Fitting a nanobody to the helical face of a tetratricopeptide repeat protein

A surface that mixes exposed aromatic rings, small aliphatic side chains and charged groups poses a difficult chemical problem. A binder must cover the nonpolar patches closely while supplying partners for the polar groups it takes out of water. The target here, a tetratricopeptide repeat protein from Streptomyces or possibly one domain of it, presents such a surface, built mostly from helices. The binder is a nanobody of 124 residues. All structures and effects on binding described here are computed rather than measured.

Target sequence: MPLAERALRIDEAAYGPDDPYVSFDLVALATVHADLGDYATAVPLIARALRIREAHYPPDHLYIGYALLFKAQALHALNDPSAGEPARRGADILHRQLGRTHPKTEDAFALADRLRG

Starting nanobody: QVQLQQSGGGLVQAGGSLRLSCAASGRTLIDFGVGWFRQAPGKEREFVGGITPFGGITTYADSVRGRFTISRDDAKATVYLQMNSLKPEDTAVYYCATAYSARRVALEEEYFIWGQGTQVTVSS

Computed backbone of the complex, before any changes:
Amino acid sequence: MPLAERALRIDEAAYGPDDPYVSFDLVALATVHADLGDYATAVPLIARALRIREAHYPPDHLYIGYALLFKAQALHALNDPSAGEPARRGADILHRQLGRTHPKTEDAFALADRLRG
Amino acid sequence: QVQLQQSGGGLVQAGGSLRLSCAASGRTLIDFGVGWFRQAPGKEREFVGGITPFGGITTYADSVRGRFTISRDDAKATVYLQMNSLKPEDTAVYYCATAYSARRVALEEEYFIWGQGTQVTVSS
């Protein structure tokens, strides 16, 4: 935990708070929180990473798709009904980028289907 | 929990080649720096090489530079360590790991998720 927070602070100071590399540090920190069951802290970190990535990458980029799926998983763990939208959008991105039969695309559609109802 | 699955080790003659694989269950490796480390019997674990998530920038320990290559395949969510021109002194258990920092992939303290280890044995 402290090492992940330090990595984020160092890169923010070196490159600025909105640099694309900061978005990867945010995902790493969110992963540590999620692994400890702290999804409430993970969600804002993933949301910030998404804002940075959406400002720097095409809207159908895999970095956005995977972050959306992570956000969906974290929201679902919190029983937040808003999880469905990022799951569907993330699955659509993986479908376009990896193809329908790719294992990661199949996993993403399974998640999106479960979160619809 | 994210877990790292390693494969590809074994016994090889000096001068030979092996390729190690590292894949994440649950989440993809696309967002993470990945490092390879090794530990020979009676020695401390040492950095072998690492690769950044953005740009795929690689760095290597001097002892393996020019012989080992790290690559990532984002479509397969897998990172590879290609080991060529193997020497008996490359014999070790090899570990992949994911880094806290997207850029500082050579610093062992930046790593938080570790694979189970894969034995590589190079006979003379």

Residues are numbered sequentially along each chain, without an antibody numbering scheme. At the start, CDR1 lies against target V27, A28, T31, L62, Y63, Y66 and F70, and forms salt bridges with target D35 and R53. CDR2 meets an aromatic cluster around target Y21 and F24. CDR3 runs from target L3, A4 and V32 to the more polar D11, Y15 and D25. Each trial makes replacements in the template, the best design so far, and is compared with it.

The first trial, R27I + I30V + F54M, is predicted to improve binding greatly. Binder M54 keeps the phenylalanine's packing on target Y21 and F24, and adds P20 and Y63 in place of Y57. Its backbone hydrogen bond shifts from target Y21 to Y63, which binder P53 releases. Binder S101 also gains a hydrogen bond to target D11. The other replacements give up contacts: binder V30 no longer reaches target L62, and I27 only grazes target T31, whereas the arginine paired with D35 and lay on F70. A flexible methionine may settle among the rings better than a rigid phenylalanine, although its contribution is not isolated. This variant becomes the template.

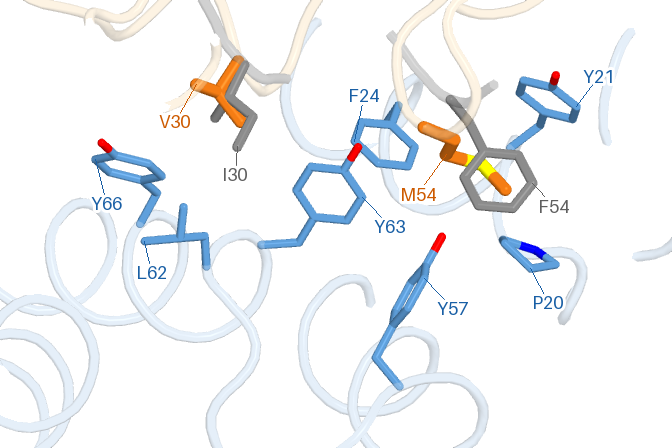
F54M and I30V near target P20, Y21, F24, Y57, L62, Y63 and Y66, with old side chains in gray, new ones in orange and target residues in blue. Each close-up shows one of several predicted models, with close polar atoms joined by dashes; a bond that most other predictions lack is treated as absent in the text.

With F32V + M54V, predicted binding is much weaker. The complex cannot be placed reliably, so only the old contacts offer guidance. Binder F32 covers target A28 and T31, and M54 extends into the aromatic cluster. Valine is short and branches close to the backbone, so it probably falls short at one or both sites.

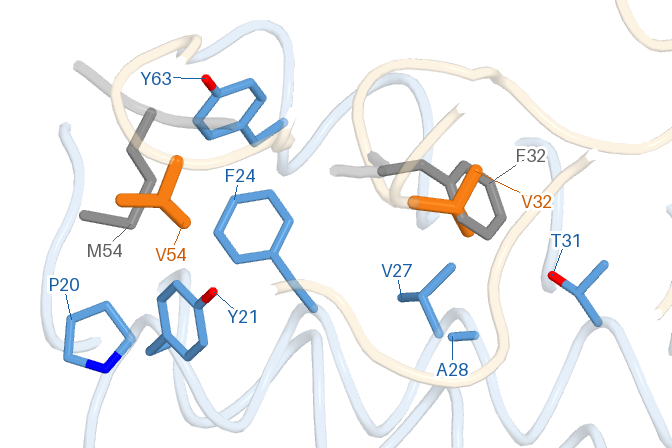
M54V and F32V with target P20, Y21, F24, V27, A28, T31 and Y63.

The combination I57R + Y100I + E109G is predicted to be deleterious. Binder I100 retains target L3 and A4 but loses the tyrosine's contact with V32, G109 gives up a marginal touch on target L3, and binder R104 leaves target I10. New hydrogen bonds appear, including one from binder R57 to target Y21 and backbone bonds to target D35 and Y66. They may repay too little for the lost packing, since exposed polar groups already bond well with water.

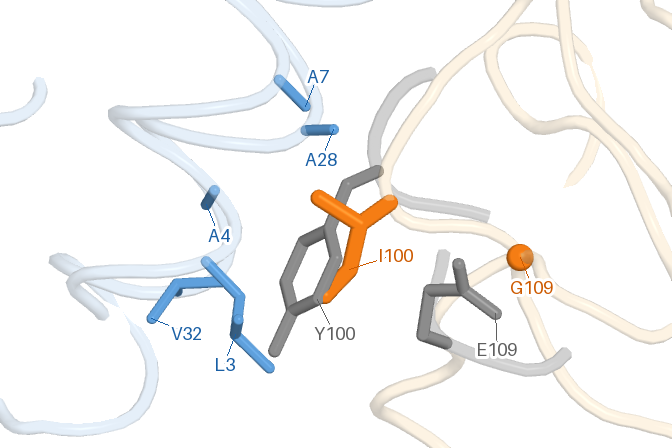
Y100I and E109G with target L3, A4, A7, A28 and V32.

Next, V30I + A102G is predicted to strengthen binding. The extra carbon of binder I30 restores contact with target L62 alongside Y63 and Y66. Binder G102 gives up the alanine's packing on target Y21 and F24 but keeps the backbone hydrogen bond to D25, and the bond to target Y63 returns from binder M54 to P53. Fuller packing at position 30 could explain the gain, as could an easier backbone fit at 102. Both replacements enter the template.

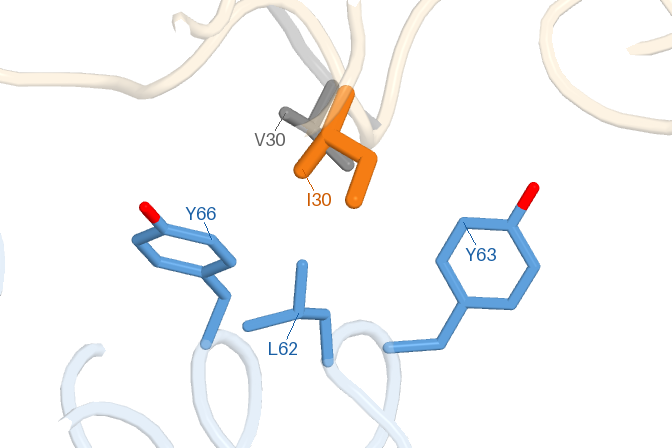
V30I with target L62, Y63 and Y66.

The trial I30S + G102W + R103N is predicted to impair binding severely, and it yields no dependable model of the complex. Serine puts a small polar group where binder I30 fills a nonpolar patch, and asparagine lacks the reach with which binder R103 lies along target Y15 and Y21. Tryptophan probably has no room where the binder backbone approaches target D25. Any of these could be responsible.

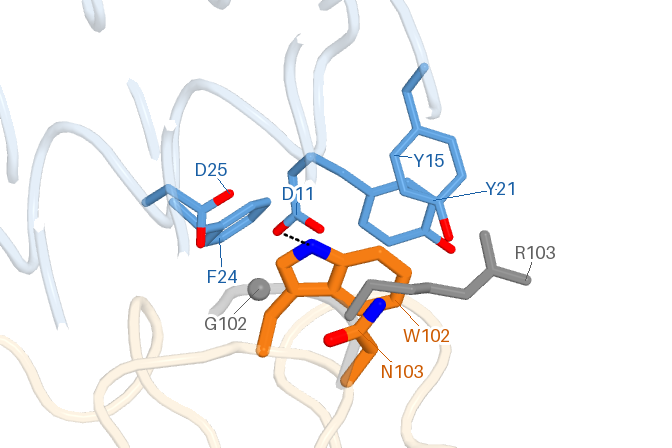
G102W and R103N with target D11, Y15, Y21, F24 and D25.

For I27L + F112L, predicted binding is sharply reduced. Binder F112 rests on target A28 and V32, whereas L112 just brushes V32. Binder L27 loses the isoleucine's faint contacts with target T31 and K104. In CDR2, backbone hydrogen bonds to target Y21 and Y63 disappear, although M54 gains packing on Y63. Since position 27 offers little contact to lose, the missing ring at 112 is the likelier cause, and hydrophobicity alone seems insufficient there.

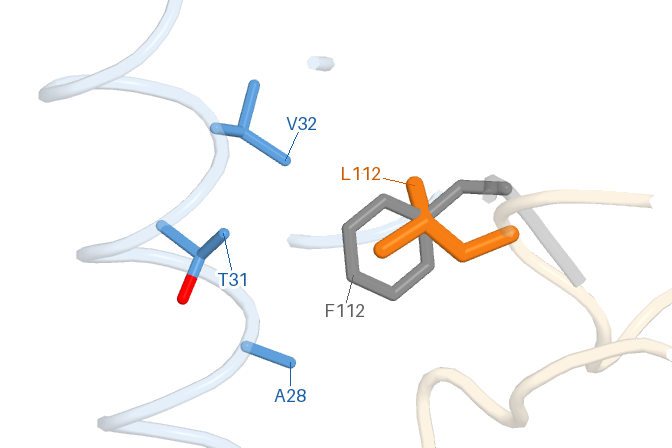
F112L with target A28, T31 and V32.

Predicted binding is also far weaker with D31N + R103Y + E110I, whose position on the target is uncertain. In the template, binder D31 forms a salt bridge with target R53, and binder E110 forms one with target R6. Neither neutral replacement can preserve such a pair. Tyrosine at 103 also puts a rigid ring where a flexible cation meets target Y15 and Y21. With three charges removed together, the cost cannot be assigned to one.

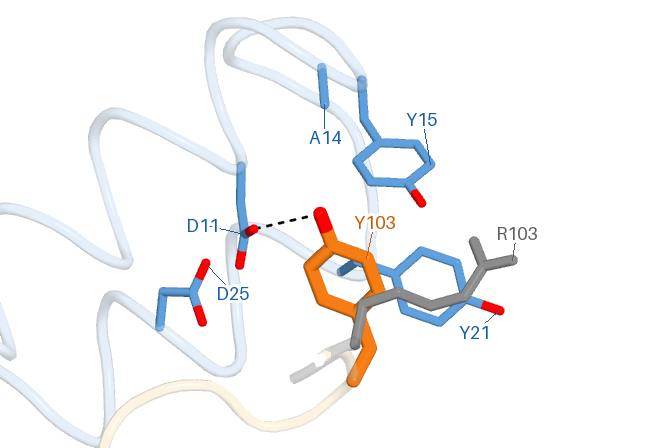
R103Y with target D11, A14, Y15, Y21 and D25.

The pair Y100Q + F112W is predicted to be strongly deleterious, and no trustworthy binding geometry emerges. Glutamine brings a polar amide to the nonpolar target residues L3 and A4. Tryptophan keeps an aromatic ring at binder position 112, but it may be too broad for the space over target A28 and V32.

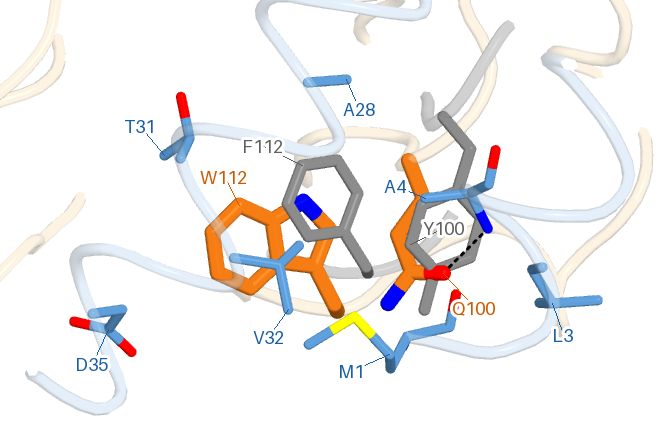
Y100Q and F112W with target M1, L3, A4, A28, T31, V32 and D35.

Making both side chains smaller, with Y100G + F112L, is predicted to weaken binding greatly. Again the docking is unresolved. Glycine leaves nothing to cover target L3 and A4, and leucine at binder position 112 has already shown poor contact with the target. Together they probably strip CDR3 of much of its nonpolar support.

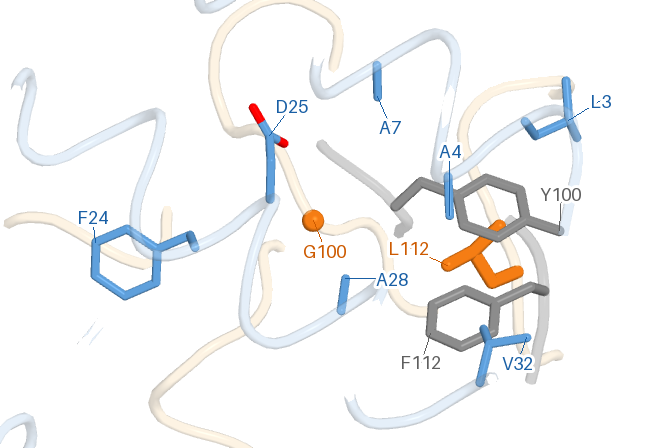
Y100G and F112L with target L3, A4, A7, F24, D25, A28 and V32.

The trial I27R + Y100L is predicted to be beneficial. Where the isoleucine scarcely meets the target, binder R27 hydrogen-bonds to target T31 and packs against T31 and F70, using both its polar tip and its long chain. Binder L100 covers target L3 and A4 as the tyrosine does, so a ring appears unnecessary there, and binder F112 adds contact with target T31. The arginine makes the more visible change, but the two effects are not separated. The template now carries both replacements.

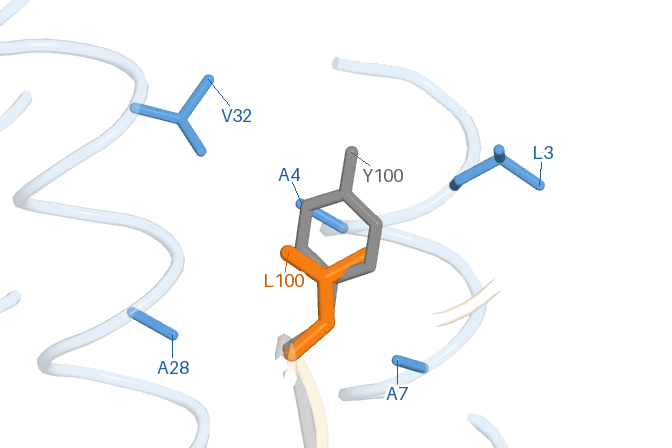
Y100L with target L3, A4, A7, A28 and V32.

With F32G + L100K, predicted binding is greatly reduced, and the nanobody finds no well-defined placement. Glycine removes the binder ring that covers target A28 and T31, and may loosen CDR1 as well. Lysine has a hydrocarbon stem, but it ends in a charge that target L3 and A4 cannot satisfy.

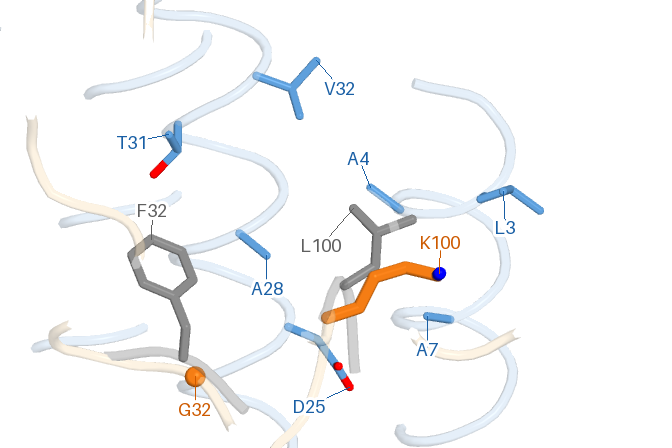
L100K and F32G with target L3, A4, A7, D25, A28, T31 and V32.

The replacements L100G + R103Q are predicted to impair binding markedly. Binder G100 loses target L3 and A4 and only skims F24, D25 and A28, while binder S101 picks up target Y21 and D25, suggesting that the loop shifts. Binder Q103 still packs on target Y15 and Y21 and adds a hydrogen bond to Y15. Elsewhere, binder R27 and M54 lose their hydrogen bonds to target T31 and Y21. The emptied nonpolar site is a plausible cause, though the lost charge at 103 may also count.

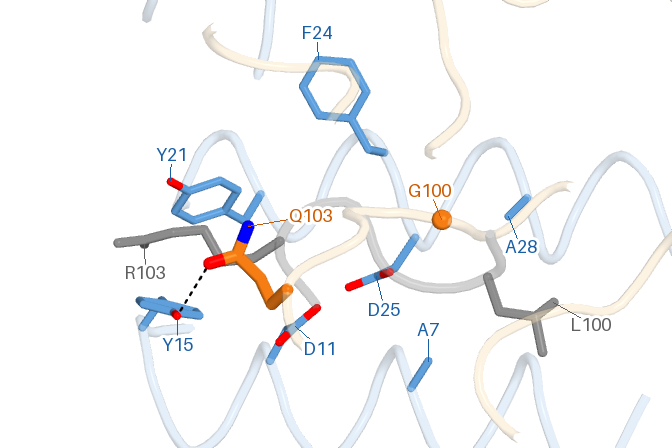
L100G and R103Q with target A7, D11, Y15, Y21, F24, D25 and A28.

For D31N + M54Q, predicted binding is much weaker. Most of the contacts nevertheless survive. Binder N31 still packs on target V27, but its link to target R53 is a neutral hydrogen bond instead of a salt bridge. Binder Q54 remains on target P20, Y21 and F24 and hydrogen-bonds to Y57, while the backbone bond to Y21 is lost, as is the bond from binder R27 to target T31. Both replacements roughly preserve shape, which suggests that the charge at 31, the nonpolar character at 54, or both, are important.

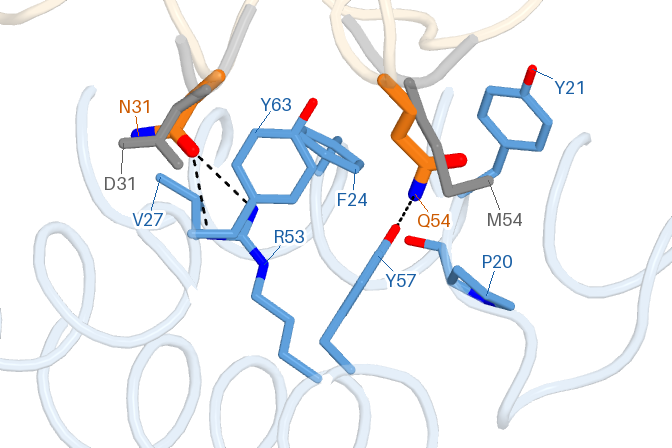
M54Q and D31N with target P20, Y21, F24, V27, R53, Y57 and Y63.

The combination M54F + S101Y + G102R is predicted to be highly deleterious and gives no credible bound structure. Phenylalanine at 54 is accommodated in the starting design, so suspicion falls more on CDR3. There, binder S101 hydrogen-bonds to target D11 and the G102 backbone to target D25. Two large side chains probably obstruct this close approach, even though arginine could in principle pair with an aspartate.

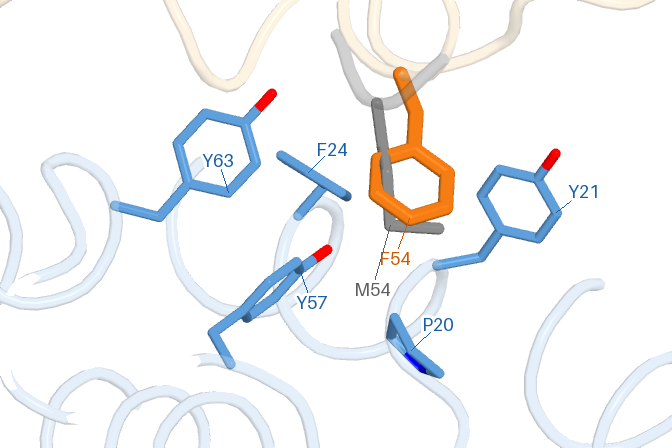
M54F with target P20, Y21, F24, Y57 and Y63.

The pair R104Y + I113S is predicted to weaken binding substantially. Binder R104 packs on target I10 and forms a salt bridge with D11, but the tyrosine makes no persistent contact. Serine gives up only the light touch of binder I113 on target T31 and D35. The interface rearranges: binder R103 pairs with target D11, S101 loses its bond to that residue, and binder R27 trades target T31 for D35. These new salt bridges apparently do not make up for an arginine that supplies both packing and charge.

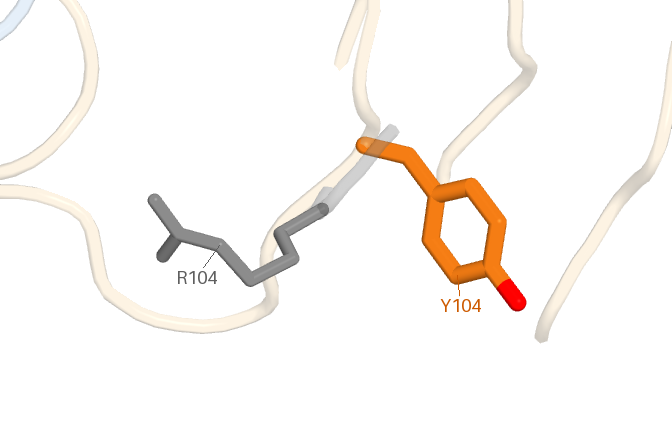
R104Y, with the old binder laid onto the new pose and no target residue close enough to be drawn.

With P53L + G102L, predicted binding is far weaker, and the model does not settle on an arrangement. Binder P53 packs on target F24, and its backbone hydrogen-bonds to Y63. Leucine would relax the constraint that proline places on CDR2. At 102 it adds bulk beside target D25, where only glycine and alanine have given well-defined complexes.

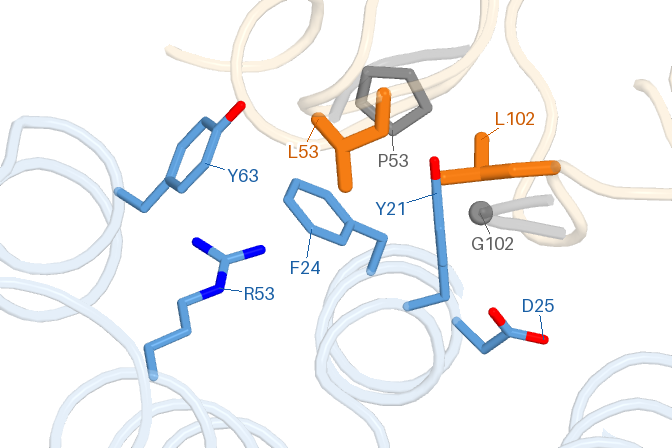
G102L and P53L, laid onto the earlier design's pose, with target Y21, F24, D25, R53 and Y63.

The trial F32H + R104E is predicted to impair binding greatly. No convincing complex is obtained. Glutamate at binder position 104 would face target D11 with a like charge, probably turning attraction into repulsion. Histidine keeps a ring at 32, but a smaller and more polar one that may cover target A28 and T31 less well.

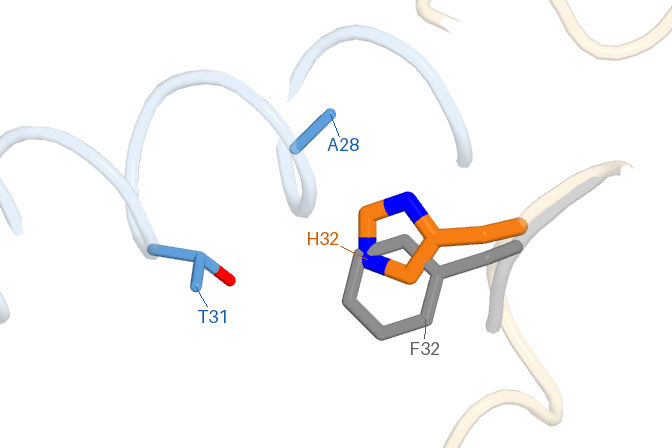
F32H with target A28 and T31.

For P53R + E110L, predicted binding is severely reduced, again without a reliable orientation. In this template binder E110 lies only at the fringe of target R6, A7 and I10, so its contacts explain little. The more likely cause is the exchange of the compact binder proline for a long, charged side chain against target F24.

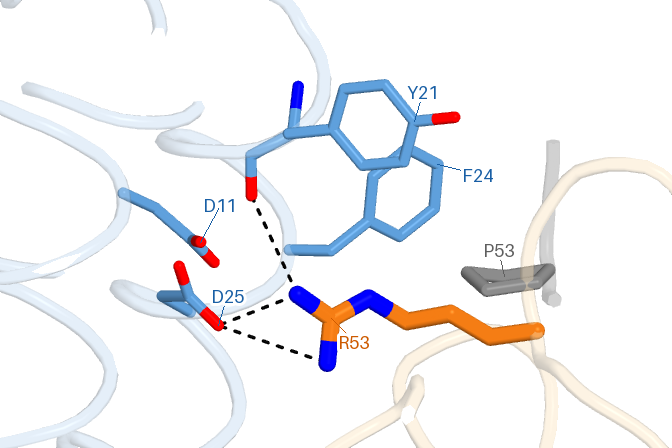
P53R with target D11, Y21, F24 and D25.

The best design is the template established by I27R + Y100L. Because positions 27 and 30 have returned to their original residues, it differs from the start only by F54M + Y100L + A102G. Its predicted binding is much stronger than that of the starting nanobody, and its interface is modelled with confidence.

Final nanobody: QVQLQQSGGGLVQAGGSLRLSCAASGRTLIDFGVGWFRQAPGKEREFVGGITPMGGITTYADSVRGRFTISRDDAKATVYLQMNSLKPEDTAVYYCATALSGRRVALEEEYFIWGQGTQVTVSS

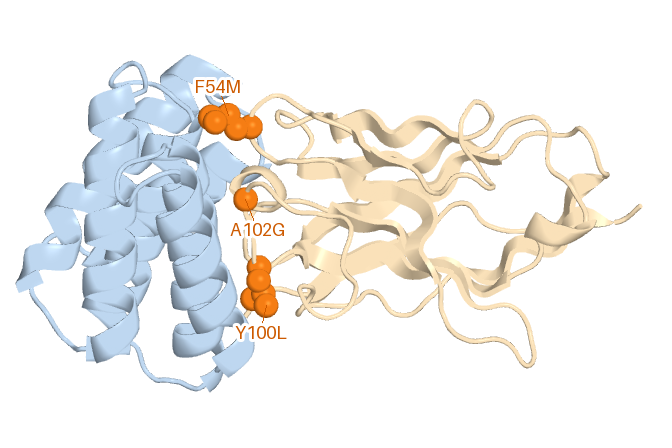
The whole final complex, with the target in pale blue, the binder in pale orange and the side chains that differ from the start as orange spheres.

Since the replacements come in groups, the preferences of individual positions remain inferences. The predictions favor well-fitted nonpolar side chains on the binder: I30 against target L62, Y63 and Y66, F32 over A28 and T31, and F112 over A28, T31 and V32. They favor a compact P53 and a flexible M54 at the aromatic cluster around target Y21 and F24, and L100 on target L3 and A4. Around this packing, they favor binder D31 opposite target R53, R104 opposite D11, R103 along Y15 and Y21, and R27 against T31 and F70. Small residues at binder positions 101 and 102 appear to let CDR3 hydrogen-bond to target D11 and D25. The changes to avoid, on these predictions, are bulk at 53, 101 or 102, shortened or polar side chains on the nonpolar patches, and loss or reversal of the charges at 31 and 104.